Designing a nanobody against cysteine dioxygenase

The target is cysteine dioxygenase from Actinomycetes, a member of an iron enzyme family that oxidizes cysteine.

Target sequence: MTPTTVTPAVAASAFTDLVAGVRAAVRARTDWAETARLVADQLRRHLPDPGILTADQRLGDPDRPAGHLLHVEPDGTFSILGLVWRPGQTTRIHDHITWCVVGVLQGIEHEDLYDDQLNPIGENHSQPGEVTGFAPPGDIHRIRNTGTETAISLHIYGTDITRVGSSARRYYD

The binder is a nanobody of 115 residues, with three binding loops called CDR1, CDR2 and CDR3.

Starting sequence: QVQLQESGGGLVQPGGSLRLSCAASGSDFFLMDMGWYRQPPGKQREWVATIRGNGSPNYADSVKGRFAISRDNAKNTVYLQMNDLKPEDTAVYYCNADDVFSESWGQGTQVTVSS

Predicted starting complex, target first:
Amino acid sequence: MTPTTVTPAVAASAFTDLVAGVRAAVRARTDWAETARLVADQLRRHLPDPGILTADQRLGDPDRPAGHLLHVEPDGTFSILGLVWRPGQTTRIHDHITWCVVGVLQGIEHEDLYDDQLNPIGENHSQPGEVTGFAPPGDIHRIRNTGTETAISLHIYGTDITRVGSSARRYYD
Amino acid sequence: QVQLQESGGGLVQPGGSLRLSCAASGSDFFLMDMGWYRQPPGKQREWVATIRGNGSPNYADSVKGRFAISRDNAKNTVYLQMNDLKPEDTAVYYCNADDVFSESWGQGTQVTVSS
């Protein structure tokens, strides 16, 4: 098995504090919905500057959202990704294998929400500083950049994504 | 979309072996589910094997025990080792990348098993 490379991010005291806060939240060993809430609180408190990604990383990828692995907890209980979304870029409609927390660092992230019959049931527009947490069931969504500028967000997953390969359980489109 | 390039196909006798490779673009290869599909002459494309980012493989019943899928995340490459090849393995083999952003396909590489 080839080891997964963790991209060196510009270390910031906020990111160090974030990792410590998320660790504490996960070690409270509550259910996933409460864990997502606690992790979301930590992300709000310790939201890093976009400079945790390098200048080149912040440019994104013209063909798809760019994903950058920032942290894998040694015991595999959570991972942190930085995602860079050029205008028009999107996920598929999907749900998740574990709890997730998303915080916007730059730009605006559009989230479409769906029920289990794929009926649209809502949407969110998250601005820099805004944080959303969720857990299955009832977590079917799509994330996109509907704006004109590059968006950057942190995504915290309740698993070691290098071991499981993805936080997504099922794609619906 | 992810750019995928297969290689390693060719003509081989029954009982022989081939190793297919697929190089993928993208900084997030470790998040992608990678796979091999094949299209036998005159038939629909069929699933052969998948491998998750963590290296966990899964196989179609027709190839279990003869084929082995593996990946090298440092090289953005997935492999299909094909052993004990049979005439019915003759097909165009396609690499597939599947993740939360998109599904992508390679151009295919021909494998022909014939005496």
């Amino acid at each position: 098995m080839t080891p997964t490379t963790v991209t060196p991010a510009v270390a910031a005291s906020a990111f160090t504090d974030l990792v410590a806060g998320v660790r504490a939240a996960v070690r409270a060993r509550t259910d996933w919905a409460e864990t997502a809430r606690l992790v979301a609180d930590q992300l709000r408190r310790h939201l890093p500057d976009p400079g945790i990604l390098t200048a080149d990383q912040r440019l994104g990828d013209p063909d798809r959202p760019a994903g950058h692995l920032l942290h894998v907890e040694p015991d595999g209980t959570f991972s942190i990704l930085g995602l860079v979304w050029r205008p028009g870029q999107t996920t598929r409609i999907h749900d998740h294998i574990t709890w997730c927390v998303v915080g916007v660092l730059q730009g605006i992230e559009h989230e479409d929400l769906y029920d289990d019959q794929l009926n649209p049931i809502g949407e969110n527009h998250s601005q820099p500083g805004e944080v959303t947490g969720f857990a299955p069931p009832g977590d079917i969504h799509r994330i996109r950049n509907t704006g004109t500028e590059t968006a950057i967000s942190l995504h915290i997953y309740g698993t070691d994504i290098t071991r499981v390969g993805s936080s997504a359980r099922r794609y619906y489109d | 979309q992810v750019q995928l390039q297969e290689s390693g196909g060719g003509l081989v006798q029954p009982g022989g072996s081939l190793r297919l490779s697929c190089a993928a673009s993208g900084s997030d290869f470790f998040l992608m589910d990678m796979g091999w599909y094949r299209q036998p002459p005159g038939k629909q494309r069929e699933w052969v094997a998948t491998i998750r980012g963590n290296g966990s493989p899964n196989y179609a019943d027709s190839v279990k025990g003869r084929f082995a899928i593996s990946r090298d995340n440092a090289k953005n490459t997935v492999y299909l080792q094909m052993n004990d090849l049979k005439p019915e393995d003759t097909a165009v083999y396609y690499c597939n990348a599947d993740d939360v952003f998109s599904e992508s396909w390679g151009q295919g590489t021909q494998v022909t098993v014939s005496s």

Numbering runs sequentially along each chain, without an antibody scheme. The site on the target includes a loop around R64, the loop from T90 to H94, neighbouring strands, and a short helix from I161 to V164 with the loop that follows it. All structures and outcomes here are computational predictions, and none has been checked by experiment. Each candidate is made from the current lead, initially the starting design, and compared with it. Replacements are always in the binder.

1. What does D99T do in CDR3? Predicted affinity falls. The binder's D99 forms a salt bridge with target R64 and a backbone hydrogen bond to target R92. Threonine keeps the backbone bond but has no charge to offer R64, which probably explains the loss.

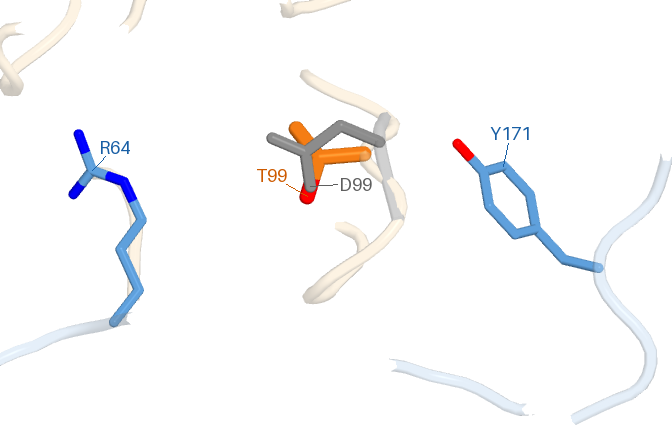
D99T near target R64 and Y171, with the old side chain gray, the new one orange and target residues blue. In every panel, a dashed line is a polar contact in that particular model; only those that persist from model to model count as bonds in the text.

2. How does L31Y fare in CDR1? The modelled interface deteriorates sharply. Tyrosine retains leucine's contact with target I161 and also reaches G165, but the binder's V2 leaves target R64 and its R52 loses a hydrogen bond to target V164. The rigid ring may shift the nanobody's seating.

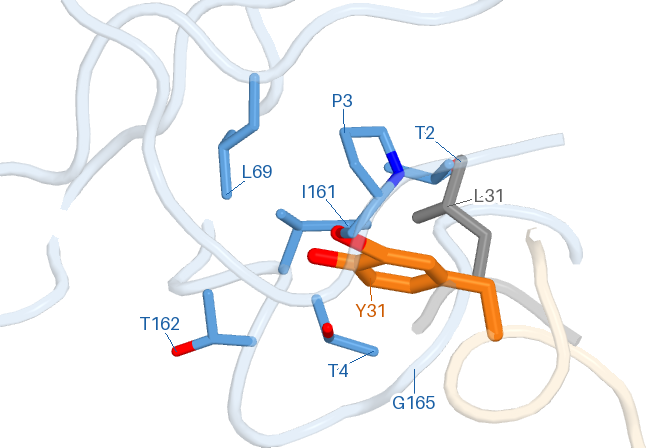
L31Y with target L69, I161, T162 and G165.

3. What follows from G53R in CDR2? It is expected to hurt badly, and no reliable binding arrangement emerges. The binder's glycine only grazes target G165. A long, charged side chain may not fit so near that loop.

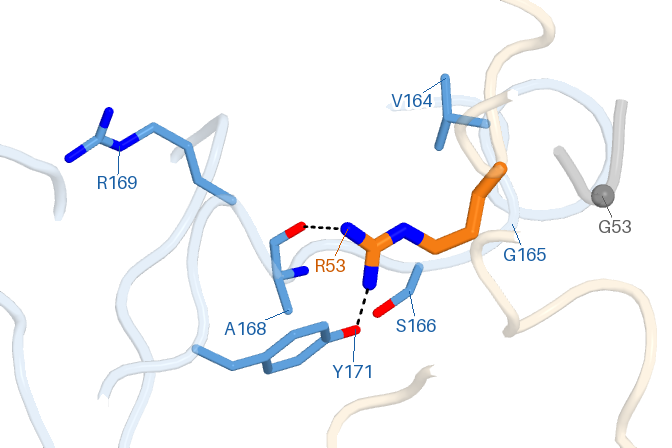
G53R with target V164, G165, S166 and R169.

4. What about V100N in CDR3? Predicted affinity drops steeply, leaving the placement of the nanobody uncertain. Valine nestles against target T91, H94 and Y171 while its backbone bonds to R92 and Y171. Asparagine is similar in size but polar, so it probably suits this snug position poorly.

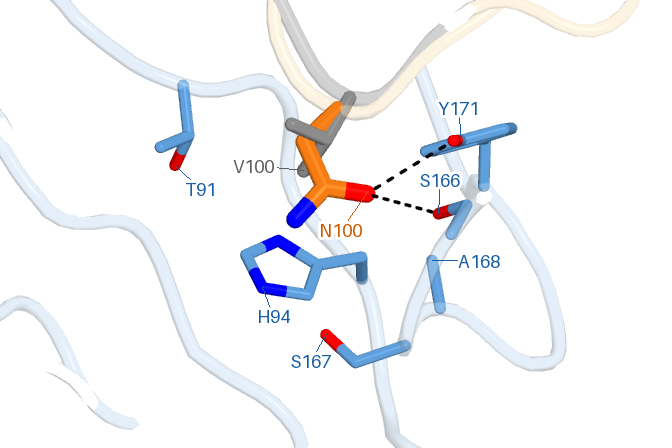
V100N with target T91, H94 and Y171.

5. And V100I, at the same position? The modelled interface is essentially unchanged, and valine stays. Isoleucine reproduces its packing and backbone bonds. Together with the previous candidate, this suggests that a branched, nonpolar side chain matters here, while an extra carbon adds nothing.

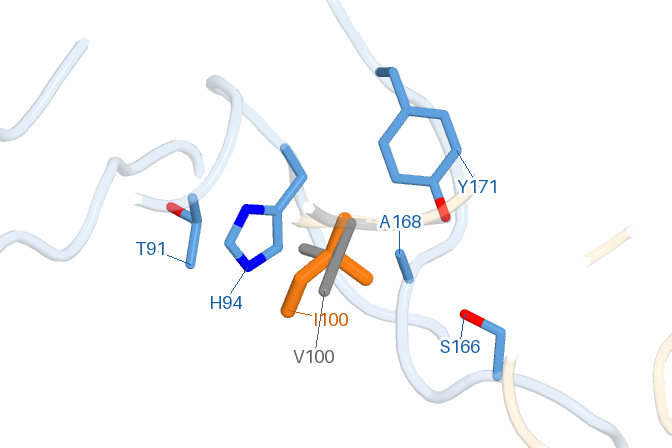
V100I with target T91, H94 and Y171.

6. What is the effect of R52S in CDR2? Predicted affinity holds about level, and the replacement is not kept. Arginine hydrogen bonds to the backbone of target V164, whereas serine bonds to that of R163, which the binder's N54 releases. One polar contact seems to stand in for another.

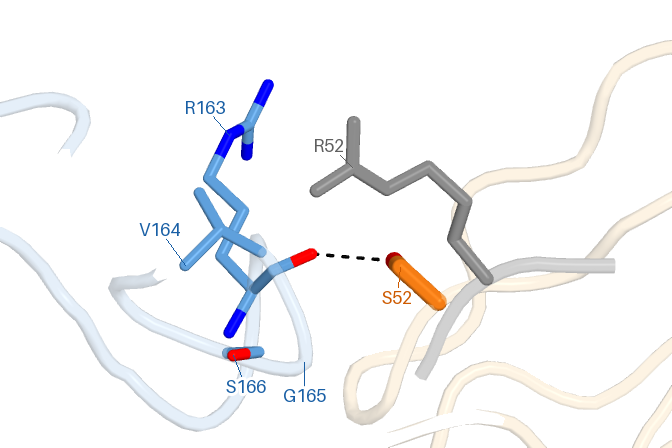
R52S with target R163 and V164.

7. How does D28Y play out in CDR1? The modelled interface improves, and this candidate becomes the current lead. Aspartate's salt bridge to target R64 gives way to tyrosine resting on G67, and the binder's S27 gains hydrogen bonds to target D61 and the G67 backbone. Glycine leaves a strand's surface open, so covering it and engaging S27 plausibly outweigh the lost charge pair.

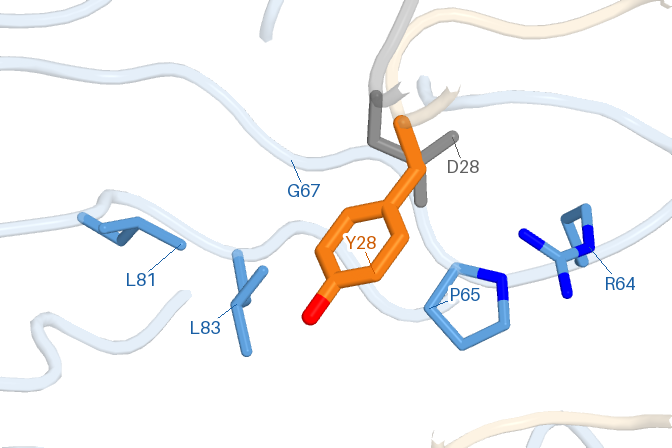
D28Y with target R64, P65 and G67.

8. What happens with F101Y in CDR3? It is expected to hurt considerably. Phenylalanine lies against target R64, P65, W85 and T91. Tyrosine loses the R64 contact, while the binder's S27 and S102 lose hydrogen bonds to target D61 and R64, respectively. The pocket may have little room for a hydroxyl.

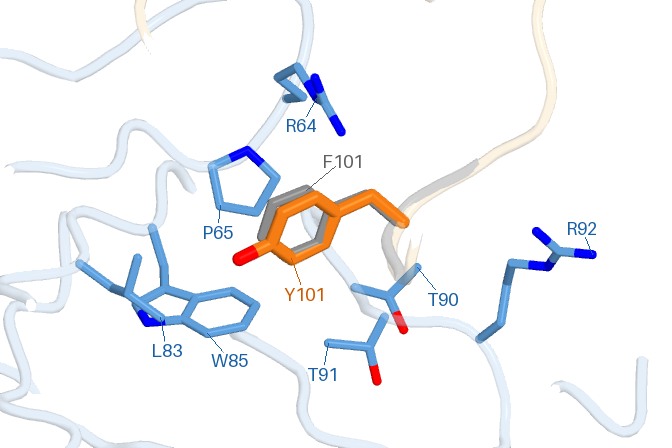
F101Y with target R64, P65, W85 and T91.

9. Where does R52K take the design? Predicted affinity declines. Lysine keeps the positive charge but only brushes target V164, losing arginine's hydrogen bond, and bonds from the binder's S27 and S102 also disappear. Since serine was tolerated earlier, a hydrogen bond to this helix may matter more than charge.

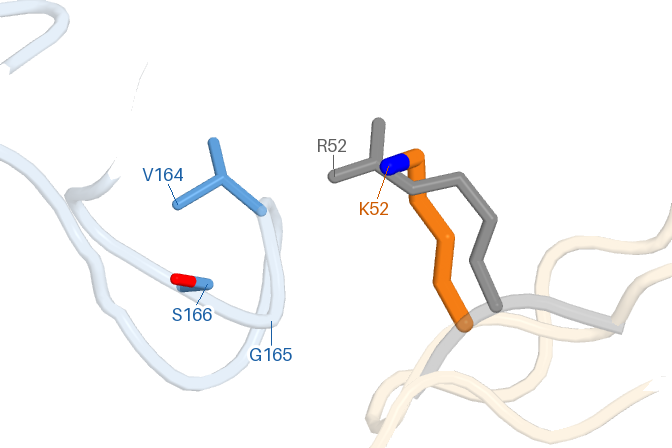
R52K with target V164, G165 and S166.

10. What comes of F101L? The modelled interface deteriorates severely, with no dependable pose. Leucine is nonpolar but lacks the flat ring that phenylalanine sets among target R64, P65, W85 and T91. Taken with the tyrosine result, this suggests a pocket that selects for shape as well as hydrophobicity.

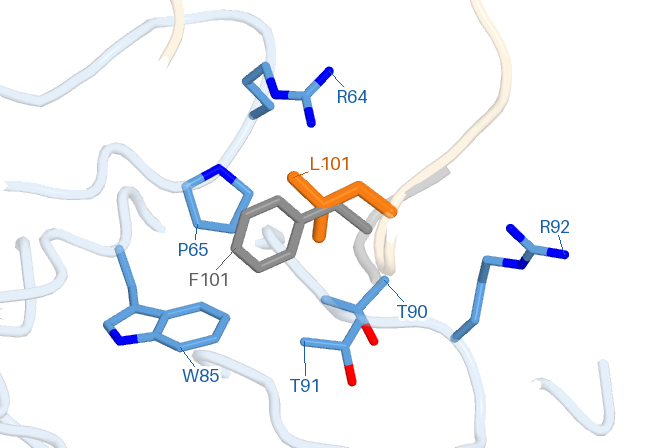
F101L with target R64, P65, W85 and T91.

11. What do L31M in CDR1 and S102G in CDR3 do together? Predicted affinity hardly moves, so neither is adopted. Leucine touches target I161 and G165, while methionine touches L81, I161 and S166. Glycine gives up serine's hydrogen bond to target R64. A gain and a loss could be cancelling, but this pair cannot separate them.

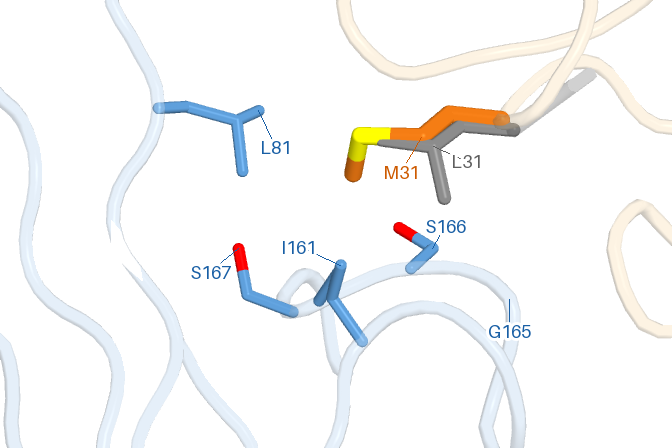
L31M with target L81, I161 and S166.

12. How about F30R in CDR1 combined with V100N? The pair is expected to hurt greatly, and the nanobody has no trustworthy placement. Both put polar groups where nonpolar ones met the target, at L69 and around H94, respectively. V100N had this effect alone, so the part played by F30R remains unknown.

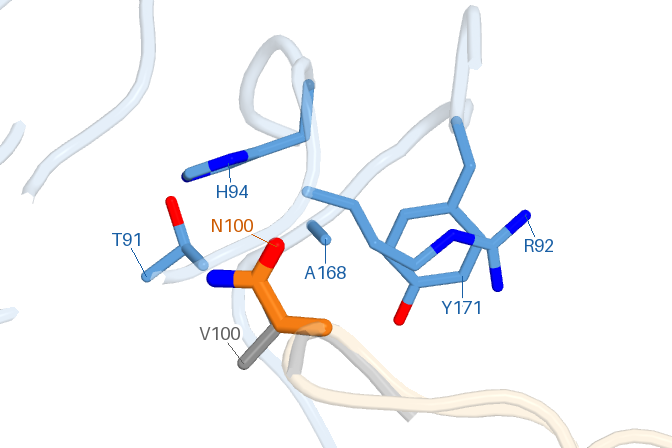
V100N with target T91, R92, H94 and Y171.

13. What does S102A do on its own? Predicted affinity falls. Alanine lacks the hydroxyl that bonds to target R64 and makes only glancing contact with R92. The binder's M32 now meets R64, apparently without making up for the lost bond.

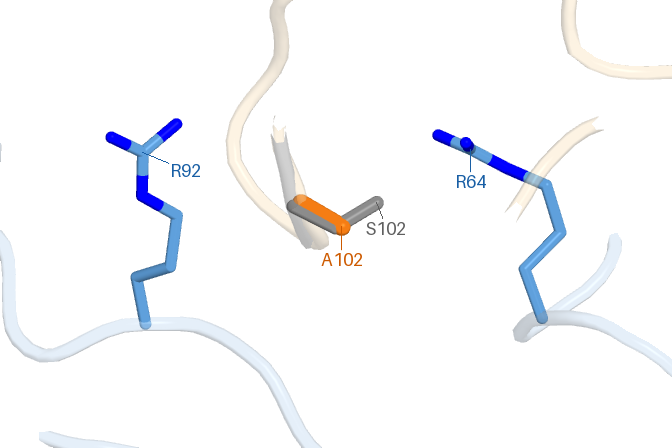
S102A with target R64 and R92.

14. What results from D98E in CDR3? The modelled interface deteriorates markedly. Glutamate preserves aspartate's salt bridge with target R92 and adds packing against R92 and Y171, yet the binder's S27 loses its hydrogen bonds to target D61 and G67. The longer side chain may nudge the whole nanobody out of position.

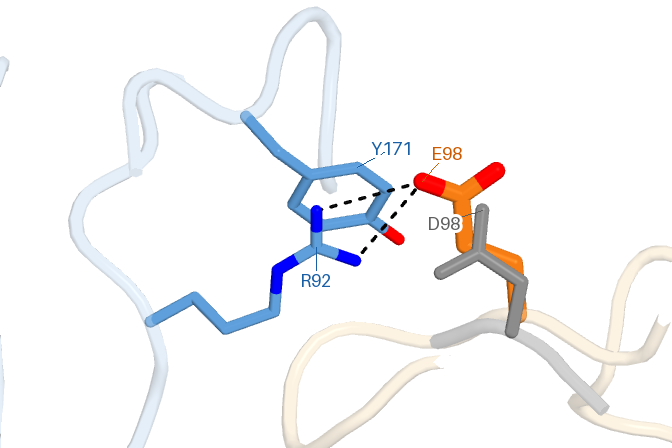
D98E with target R92 and Y171.

15. How do D98F and F101H fare together in CDR3? Predicted affinity plunges, and no convincing pose remains. The first removes the charge that pairs with target R92, and the second puts a smaller, polar ring beside target W85. Either could be responsible.

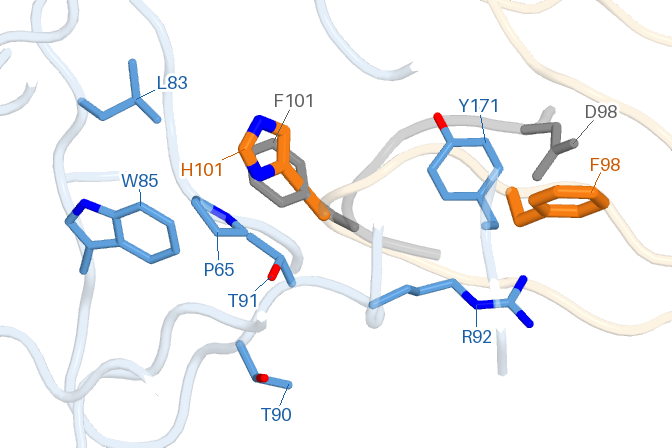
D98F and F101H with target P65, W85, T91 and R92.

16. What happens when Y28L in CDR1 accompanies P57I in CDR2? The combination is expected to help, and it becomes the current lead. Leucine covers target G67 as tyrosine did, and position 57 makes no lasting target contact before or after. The binder's F30 gains target I161 and T162, and its S27 settles against G67, although hydrogen bonds to target D61 and V164 are lost. Better CDR1 packing may explain the gain, but neither replacement can be credited alone.

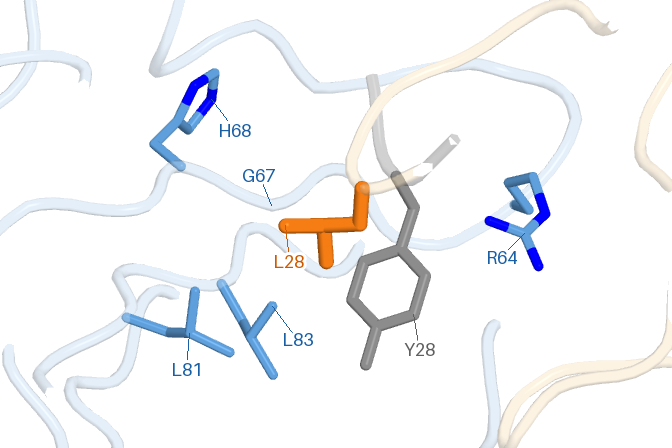
Y28L with target R64, G67 and H68.

17. What is the result of S27M in CDR1? Predicted affinity falls a long way. Serine sits against target G67 and hydrogen bonds to its backbone. Methionine lies against A66 and H68 instead, and the binder's F30 loses target L69. A small, polar side chain seems to hold this loop in register.

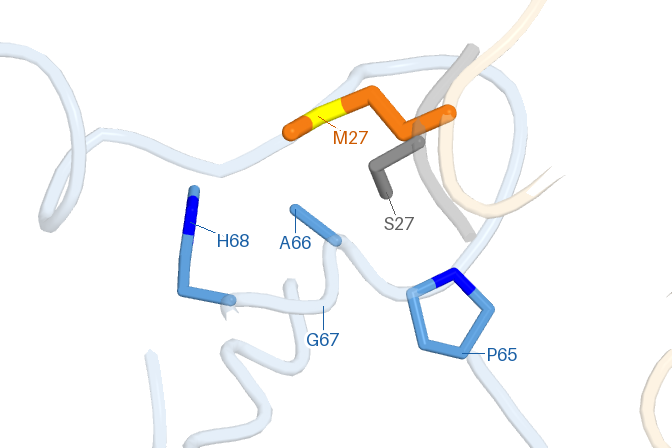
S27M with target A66, G67 and H68.

18. And what does L31M do alone? The modelled interface improves, and the replacement is kept. Methionine retains leucine's contacts with target I161 and G165 and extends to L81. Its flexible chain probably fits where tyrosine's ring was awkward. S102G may have masked this benefit earlier, although the lead has changed since then.

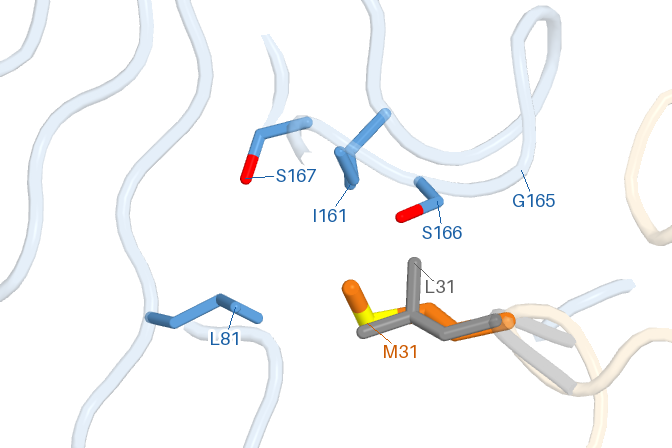
L31M with target L81, I161 and G165.

This last candidate is the best overall. It carries D28L, L31M and P57I relative to the start, with a confidently modelled interface and much higher predicted affinity.

Final sequence: QVQLQESGGGLVQPGGSLRLSCAASGSLFFMMDMGWYRQPPGKQREWVATIRGNGSINYADSVKGRFAISRDNAKNTVYLQMNDLKPEDTAVYYCNADDVFSESWGQGTQVTVSS

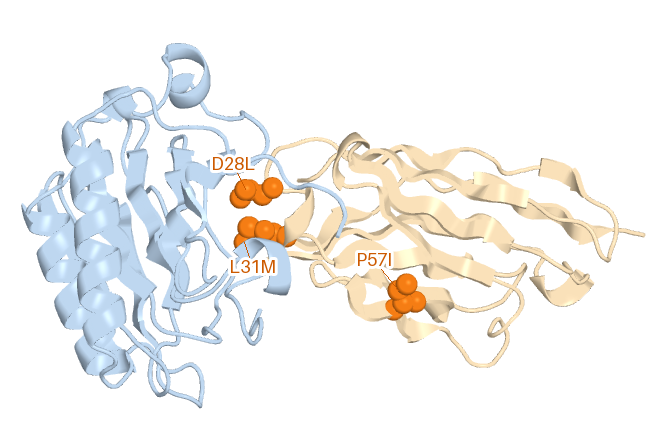
The final complex, with the target pale blue, the binder pale orange and side chains that differ from the start as orange spheres.

What does this target want from a binder? In CDR3, the predictions favor aspartates at 98 and 99 to pair with target R92 and R64, valine or isoleucine at 100 against target T91, H94 and Y171, and phenylalanine at 101 beside target P65 and W85. Serine is preferred to alanine at 102.

In CDR1, they favor serine at 27 to bond with the target's G67 backbone, a hydrophobic side chain at 28 to cover that glycine, and methionine at 31 to span target L81 and I161. The binder's F30 adds packing against target L69 and the helix, though it was never varied alone. In CDR2, glycine suits position 53, while arginine and serine are both tolerated at 52.

The predictions argue against bulky replacements at binder positions 27, 31 and 53, a polar side chain at 100, and the loss of charge at 99. Even the conservative-looking R52K, D98E, F101Y and F101L are expected to weaken binding, so a matching charge or chemical class is no substitute for fit.